Reading a nanobody interface on a UBC core domain, one mutant at a time

The surface covered here is a stretch of loops beside two helices. It is crowded with acidic side chains, with a few greasy leucines set among them. A binder therefore meets two kinds of opportunity: negative charge to pair with, and small hydrophobic patches to bury. The target is a UBC core domain-containing protein from the rotifer Adineta ricciae; this domain is the fold of ubiquitin-conjugating enzymes. The binder is a nanobody, which reaches its target mainly through three loops, CDR1, CDR2 and CDR3.

Every structure and every outcome below is computed, not measured, and whether any of these designs really binds is unknown.

Target sequence: MATGTNTRILEAYSGLVEWARSTAGTPGRIYEHQGSSLEQSGDNVPTDERYNNSASSDSINYAIIIRGLVYPSNDPPFNGRGLPIEIRVPDGYPAEPPEVYMRIQLRHPNIEKNGRICTELLDPETGYEDMSLIEVVKLVVQLMKEPETDTGVDSEALYLYEEVQSTYNQNITAAVMAQERR
Starting nanobody: DVQLVESGGGLVQPGGSLRLSCAASGRLSWLRPMGWFRQAPGKEREFVVAISWGGRTKDAVSLEGRFTISRDNAKNTVYLQINSLRPEDTAVYYCASARKRGNPGVYDPSSYDYWGQGTLVTVSS

Co-folded model of the target and the binder:
Amino acid sequence: MATGTNTRILEAYSGLVEWARSTAGTPGRIYEHQGSSLEQSGDNVPTDERYNNSASSDSINYAIIIRGLVYPSNDPPFNGRGLPIEIRVPDGYPAEPPEVYMRIQLRHPNIEKNGRICTELLDPETGYEDMSLIEVVKLVVQLMKEPETDTGVDSEALYLYEEVQSTYNQNITAAVMAQERR
Amino acid sequence: DVQLVESGGGLVQPGGSLRLSCAASGRLSWLRPMGWFRQAPGKEREFVVAISWGGRTKDAVSLEGRFTISRDNAKNTVYLQINSLRPEDTAVYYCASARKRGNPGVYDPSSYDYWGQGTLVTVSS
Repeated sequence: MATGTNTRILEAYSGLVEWARSTAGTPGRIYEHQGSSLEQSGDNVPTDERYNNSASSDSINYAIIIRGLVYPSNDPPFNGRGLPIEIRVPDGYPAEPPEVYMRIQLRHPNIEKNGRICTELLDPETGYEDMSLIEVVKLVVQLMKEPETDTGVDSEALYLYEEVQSTYNQNITAAVMAQERR
Repeated sequence: DVQLVESGGGLVQPGGSLRLSCAASGRLSWLRPMGWFRQAPGKEREFVVAISWGGRTKDAVSLEGRFTISRDNAKNTVYLQINSLRPEDTAVYYCASARKRGNPGVYDPSSYDYWGQGTLVTVSS
């Protein structure tokens, strides 16, 4: 039997969408919603096979996969560009943290090669506390601006950030400006 | 290094209210849980309230909910709202920033790496 996403997850998702609408077009906008796995068919609910995490060796089923753009800053190195992310919400949310993936190639101390954003605040073993999806977006935006430098998963990016920041900034700008604008 | 600067202390009358502020700056300061402690003359520093990055709060039960913490992450500032002030609330109030890793014993001052200089609250009798 295909069961729908539980009520708490749907409420969190609706809250994110409403928040995105309320900030749309404002100077303080940090997130632009682009859609989710719920919007592919009006009759379908997410199924295990469609939402399995293909970037992981684990068979984790996601209740919903959310797509959007984050806007870390109008200033260099981000230059007002939106960065595409995916928020993968597990069935056990909010007790289990969502996973967040950067959908462009971006060298950042806390982003793995596959795009997974790694921070103690989304790690259930170290610092995760139940968060709204709005709080998750705000965390990602802040992490883009100020990396978590005491725990890096990309040691080359961490070195550049700490020791050769002009090169780090140039690399960030190159990545964000390489996006297709359409 | 994290730096913490408290403000808002002063002389208030019993039953009054006061809002303390703590501006945080420095590398990774936004990641850390933040707390308020107080120390009356001749007494040990005691826990008042704490708040995580995500806004979850924990307060000392003995304070009967009169102390409310809030956090403005955009300004990197934590606030302490103190209501129904009593003479026994007279103390130096300290803002503190917790260790990034692990969160055991937020009630214990030794769980905090960085401290402000403190701001004096005096409740007149």

Residues are numbered sequentially along each chain, not by an antibody scheme. On the target, the loops contribute Glu120, Leu121, Thr126 to Met131 and Glu146 to Thr151, and the helices contribute Glu135, Leu139, Gln142, Leu143 and Glu162. The model gives the starting design no placement it trusts, so its contacts cannot be read. Each mutant is built on the running best and compared with it.

The first mutation is G54M, in CDR2, and the mutant is more likely to bind, by the model. Gly54 has no side chain to offer. Met54 lies against the target's Met131 and Glu135, probably helping because a long, flexible, greasy side chain can bury surface that glycine leaves open. G54M joins the running best.

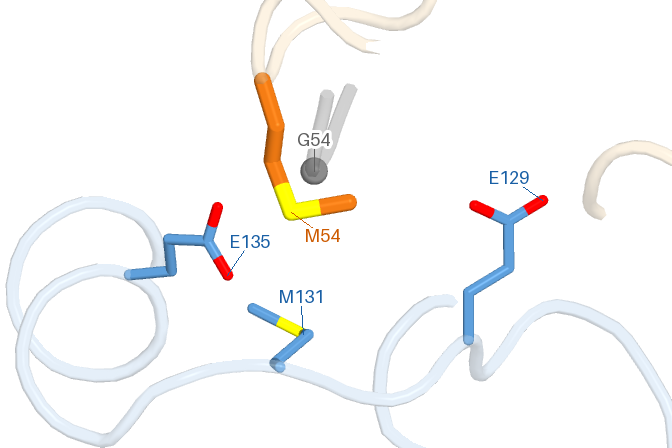
Close-up of G54M, with the old side chain gray, the new one orange and the target's Glu129, Met131 and Glu135 blue. Here and below, any dashes link polar atoms that lie close in one sampled model; some don't hold up in repeat predictions, and the text doesn't count them.

Next comes P104G, in CDR3. This mutant is about as likely to bind, by the model, and the running best stays as it is. Pro104 makes no lasting contact with the target, whereas Gly104 forms a hydrogen bond to the target's Glu129 through its backbone. That one added bond does not shift the prediction, and the contacts do not say why.

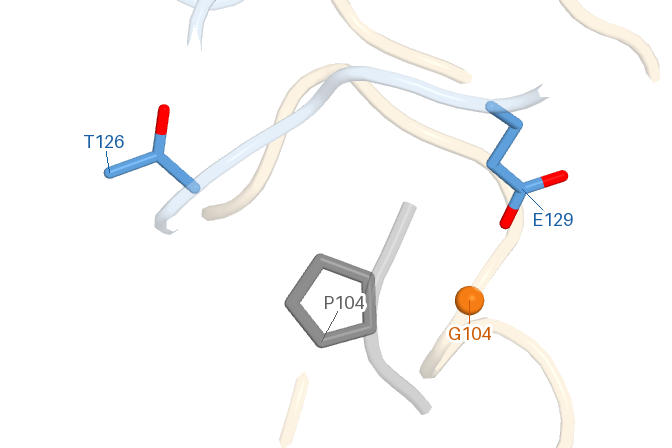
Close-up of P104G near the target's Thr126 and Glu129.

K100V/N103D changes two CDR3 residues. The model rates the mutant no more and no less likely to bind, and it is not carried forward. Lys100 rests on the target's Glu148 and pairs with Asp150; Val100 gives up that charge pairing and rests on Leu121 instead. Asn103 has only slight contact with Thr126 and Glu129, and Asp103 has none that lasts. A plausible reading is that greasy contact at 100 offsets the lost charge.

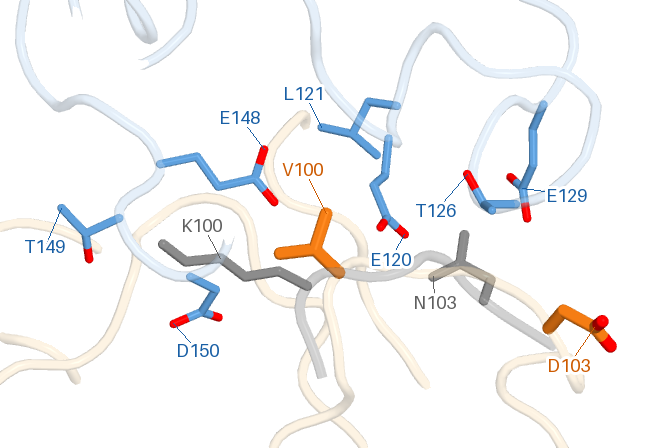
Close-up of K100V/N103D, with target residues including Glu120, Leu121, Glu129, Glu148 and Asp150.

M54G/R101S restores glycine in CDR2 and shortens a CDR3 side chain. The mutant is less likely to bind, by the model, and is set aside. In the running best, Met54 covers Met131 and Glu135, and Arg101 forms a salt bridge with the target's Glu120. The model no longer places the mutant with confidence. Losing both greasy contact and positive charge probably hurts, but the two losses cannot be separated here.

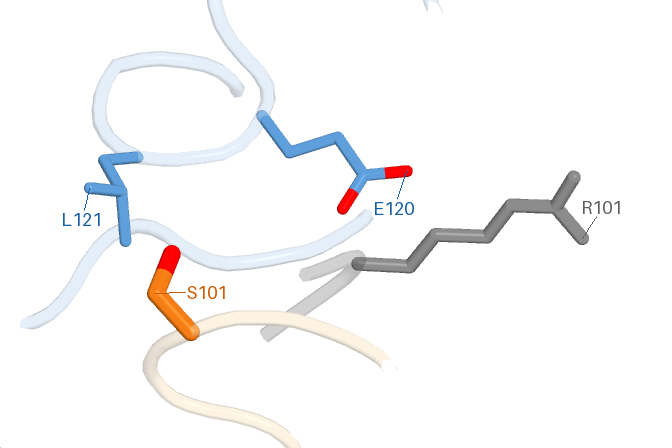
Close-up of R101S laid onto the earlier design's pose, near the target's Glu120 and Leu121.

R101K swaps one positive side chain for another in CDR3, and the mutant is more likely to bind, by the model. Arg101 pairs with Glu120. Lys101 pairs with Glu148 and Asp150 instead, and also lies along Glu148. Meeting two acids rather than one may be the advantage. The running best now carries Met54 and Lys101.

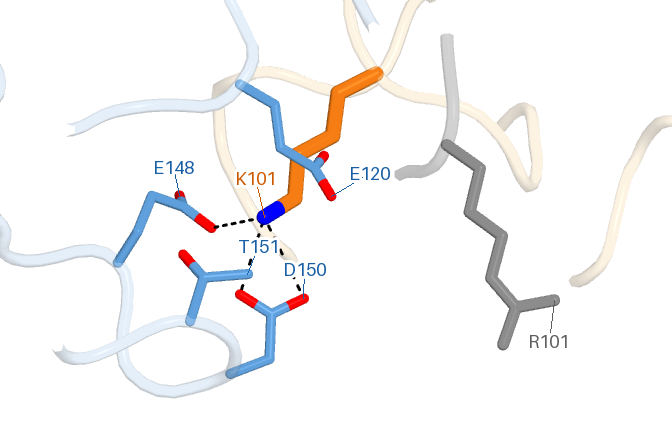
Close-up of R101K, with the old binder laid onto the new pose, near the target's Glu120, Glu148, Asp150 and Thr151.

L31V/K101S trims a CDR1 side chain and removes the CDR3 lysine. The prediction hardly moves: the mutant is about as likely to bind, and the running best is kept. Val31 covers Leu121 and Glu148 just as Leu31 does. Ser101 loses both salt bridges and has only slight contact with Thr126 and Gly127. On charge alone one would expect a penalty, and the contacts do not explain its absence.

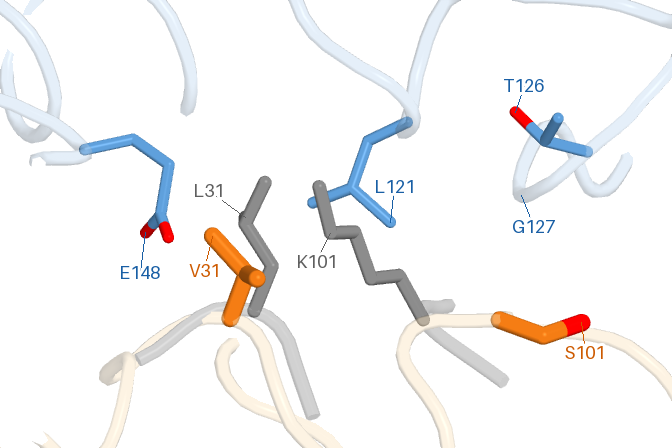
Close-up of L31V/K101S, with the old binder laid onto the new pose, near the target's Leu121, Thr126, Gly127 and Glu148.

S29A/R56A/G102Y touches all three loops, and the mutant is far less likely to bind, by the model. The running best stands. Ser29 hydrogen-bonds to Glu148. Arg56 pairs with Glu135 and hydrogen-bonds to the backbone of Asp130. Gly102 has slight contact with Leu121. The mutant has no trusted placement. Alanine cannot replace either polar side chain, and tyrosine adds bulk at 102, but nothing here separates the three mutations.

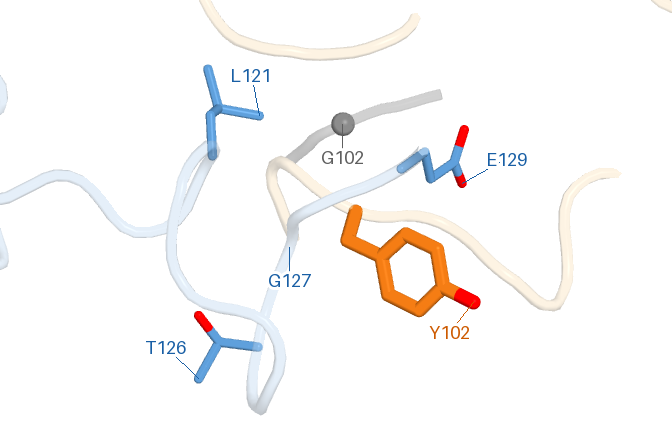
Close-up of G102Y, near the target's Leu121, Thr126, Gly127 and Glu129.

K100L stands alone, in CDR3, and the mutant is less likely to bind, by the model; it is dropped. In this pose Lys100 has only slight contact with Thr126, and Leu100 has equally light contact with Glu120, Leu121, Gly127 and Glu148. The larger change is next door, where Lys101 loses its salt bridges with Glu148 and Asp150. A greasy side chain among acids is probably a poor trade for a charged one.

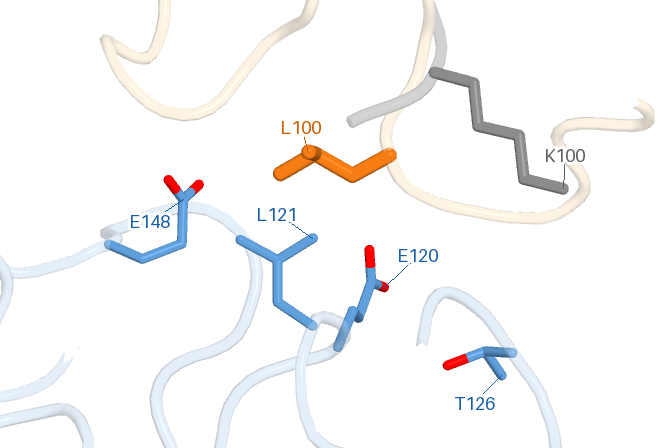
Close-up of K100L, near the target's Glu120, Leu121, Thr126 and Glu148.

R27I/S29A/N103E alters two CDR1 residues and one in CDR3. The mutant is less likely to bind, by the model, and the running best is unchanged. Arg27's slight contact with Thr149 and Glu162 goes, as does Ser29's hydrogen bond to Glu148. Asn103 hydrogen-bonds to Glu129, but Glu103 sets a second negative charge beside it. Trp30 also loses a hydrogen bond to the backbone of Glu146. Repulsion at 103 is a likely contributor, though not an isolated one.

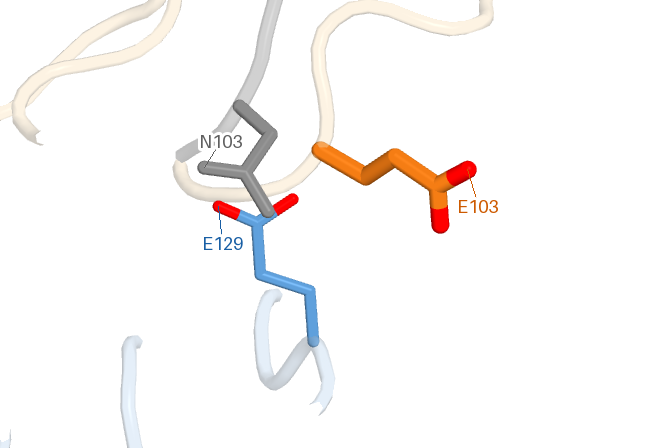
Close-up of N103E beside the target's Glu129.

R56Q removes a positive charge from CDR2, and by the model the mutant is about as likely to bind. It is not carried forward. Arg56 has its salt bridge with Glu135 and its hydrogen bond to the backbone of Asp130; Gln56 keeps only slight contact with Glu135. Since this mutation is alone, it suggests that the arginine's charge is not essential in this pose.

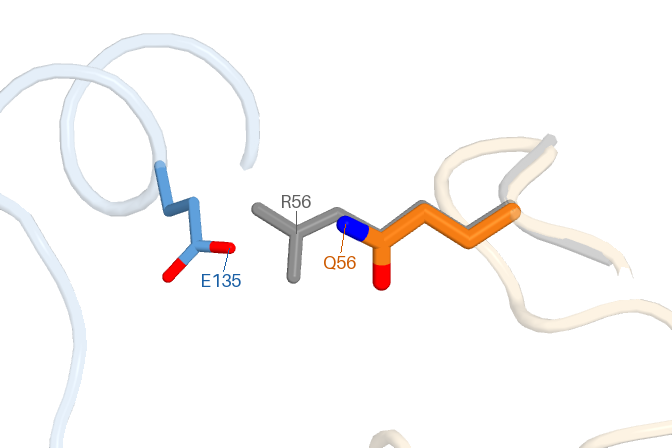
Close-up of R56Q, with the old binder laid onto the new pose, near the target's Glu135.

S29V/G102L puts greasy side chains into CDR1 and CDR3, and the mutant is more likely to bind, by the model. Ser29's hydrogen bond to Glu148 is lost, and Val29 finds no lasting contact. Leu102 hydrogen-bonds to Glu129 through its backbone. The whole pose shifts: Leu28 now covers Glu148, Trp30 covers Leu121 and Lys100 lies on Glu120, while Lys101 loses its salt bridges with Glu148 and Asp150. Added greasy contact may outweigh the lost polar ones. Both mutations join the running best.

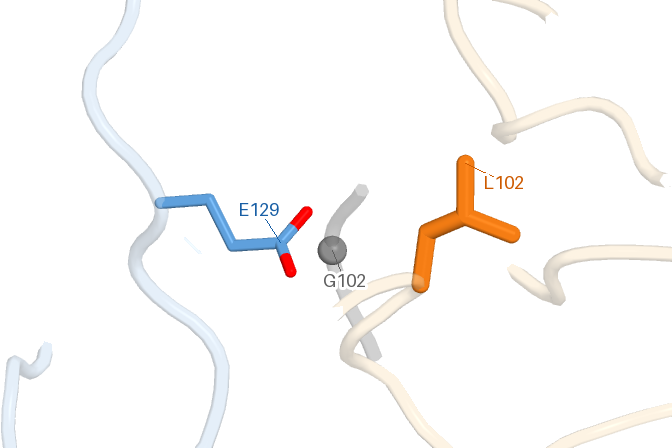
Close-up of G102L, with the old binder laid onto the new pose, near the target's Glu129.

M54G/R56H changes two CDR2 residues, and the mutant is far less likely to bind, by the model. It is discarded. Met54 rests on Glu135, while Arg56 pairs with Glu135 and hydrogen-bonds to the backbone of Asp130. The mutant has no placement to trust. Glycine again removes the side chain that covers this helix, a likely part of the loss, but the histidine changes at the same time.

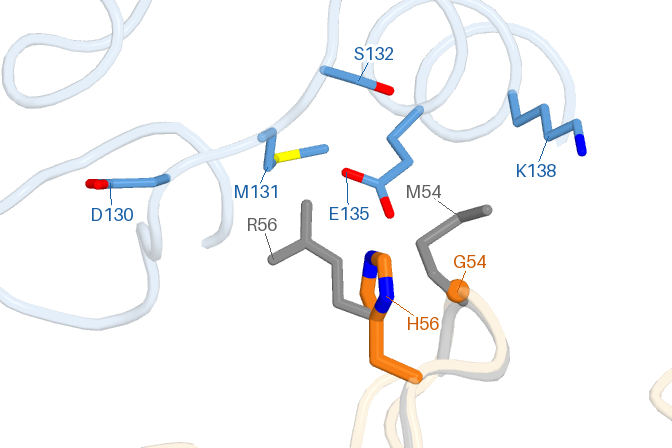
Close-up of M54G/R56H laid onto the earlier design's pose, near the target's Asp130, Met131, Ser132, Glu135 and Lys138.

L28Y/K100M pairs a CDR1 mutation with one in CDR3. This mutant too is far less likely to bind, by the model, and the running best stays. Leu28 lies against Glu148 and Asp150. Lys100 covers Glu120 and Leu121 and forms salt bridges with Glu120, Glu148 and Asp150. Methionine cannot make those charge pairs, which probably matters; the share due to Tyr28 is unknown, since the pose is lost.

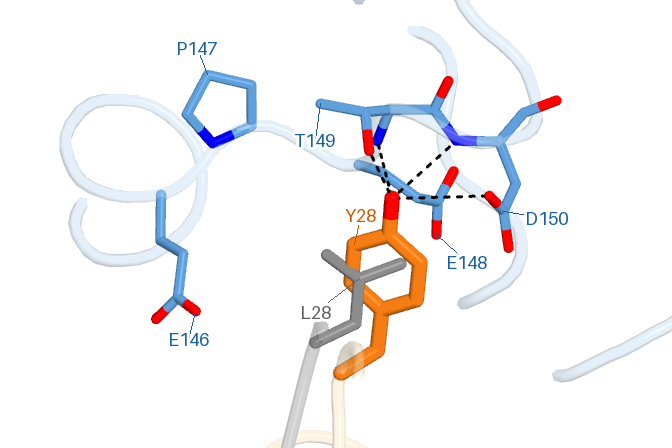
Close-up of L28Y, near the target's Glu146, Pro147, Glu148, Thr149 and Asp150.

L31V/S52N/L102N touches all three loops, and the mutant is more likely to bind, by the model. Val31 moves its contact from Glu148 to Leu121. Asn52 hydrogen-bonds to Glu129, where Ser52 has no lasting contact. Leu102's backbone bond to Glu129 gives way to Asn102, which lies on Gly127 and hydrogen-bonds to the backbone of Tyr128. Met54 gains contact with Glu129, and Lys101 takes over the pairing with Glu120 from Lys100. The new polar side chains plausibly suit this polar loop. All three mutations are carried forward.

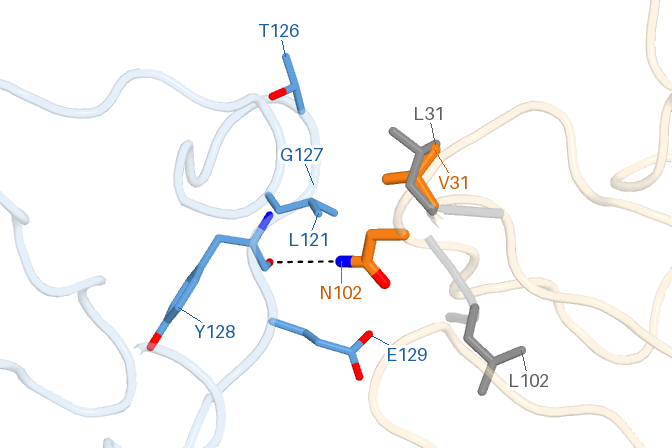
Close-up of L31V and L102N, with the old binder laid onto the new pose, near the target's Leu121, Thr126, Gly127, Tyr128 and Glu129.

R56H/N103L changes CDR2 and CDR3, and the mutant is more likely to bind, by the model. Arg56 gives up salt bridges with Glu129 and Glu135 and its bond to the backbone of Asp130; His56 keeps a hydrogen bond to Glu135. Leu103 lies on Glu129 and hydrogen-bonds to it through its backbone, where Asn103 has no lasting contact. Lys101 gains Leu121 but leaves the surface of Glu148, Val31 leaves Leu121, and Trp30 loses its bond to the backbone of Glu146. The gains around 103 may outweigh these losses. Both mutations enter the running best.

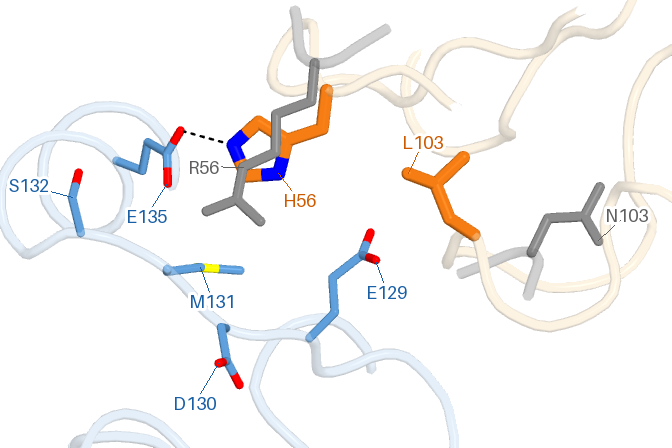
Close-up of R56H/N103L, near the target's Glu129, Asp130, Met131, Ser132 and Glu135.

L28I/N102L/V106A changes one CDR1 residue and two in CDR3, and the mutant is far less likely to bind, by the model. The running best is kept. Ile28 loses Leu28's contact with Glu148 and Asp150. Leu102 swaps Asn102's contact with Gly127 and Glu129 for a backbone hydrogen bond to Glu129. Lys101 leaves Glu120 and Leu121 for Gly127, Tyr128 and Glu129. Residue 106 touches nothing before or after. Isoleucine is as greasy as leucine but differently shaped, which may matter; the three effects remain tangled.

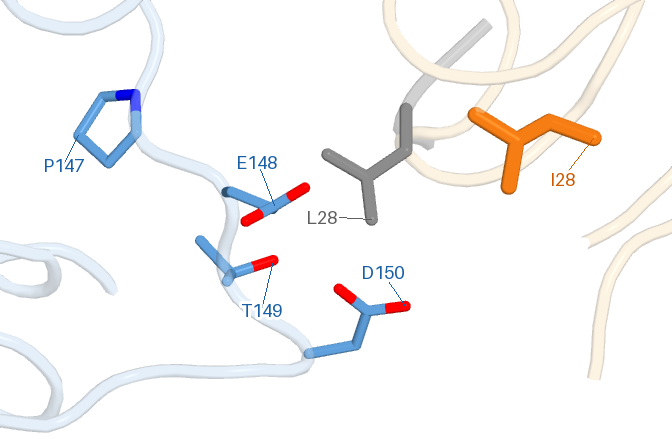
Close-up of L28I, near the target's Pro147, Glu148, Thr149 and Asp150.

The overall best is therefore the R56H/N103L mutant with everything carried into it, and by the model it is far more likely to bind than the starting design.

Best design: DVQLVESGGGLVQPGGSLRLSCAASGRLVWVRPMGWFRQAPGKEREFVVAINWMGHTKDAVSLEGRFTISRDNAKNTVYLQINSLRPEDTAVYYCASARKKNLPGVYDPSSYDYWGQGTLVTVSS

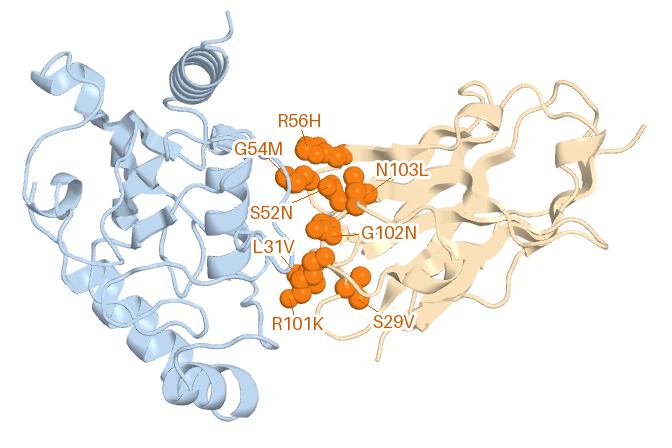
The whole complex, with the target pale blue, the binder pale orange and the side chains that differ from the start shown as orange spheres.

What does this target want from a binder? The predictions favor greasy side chains over its leucines and positive charge beside its acids. In the best pose, Trp30 and Trp53 cover Leu121 and Leu139, with Trp30 also reaching Leu143; neither tryptophan is ever mutated, so their value is inferred from contacts alone. Position 54 has the clearest support. Methionine helps on its own, and both mutants that return it to glycine do worse, though each carries a second mutation.

Position 101 favors lysine, which pairs with Glu120, Glu148 and Asp150 in the best pose, yet serine once costs nothing when paired with L31V. At 100, lysine is the safer choice: leucine alone does worse, while valine, tested earlier with N103D, is neutral. Leucine at 28 looks worth keeping, since both mutants that replace it do far worse, always in company.

Near Glu129, the best design uses asparagine at 52 and 102 and leucine at 103. Each arrives with other mutations, so its own share is uncertain. Position 56 needs a polar side chain more than a full charge: glutamine is neutral alone, and histidine is accepted when Met54 is present. The predictions advise against glycine at 54 and offer no support for an acid at 103, where aspartate is at best neutral and glutamate appears in a weaker mutant. They also advise caution in stripping several polar contacts at once.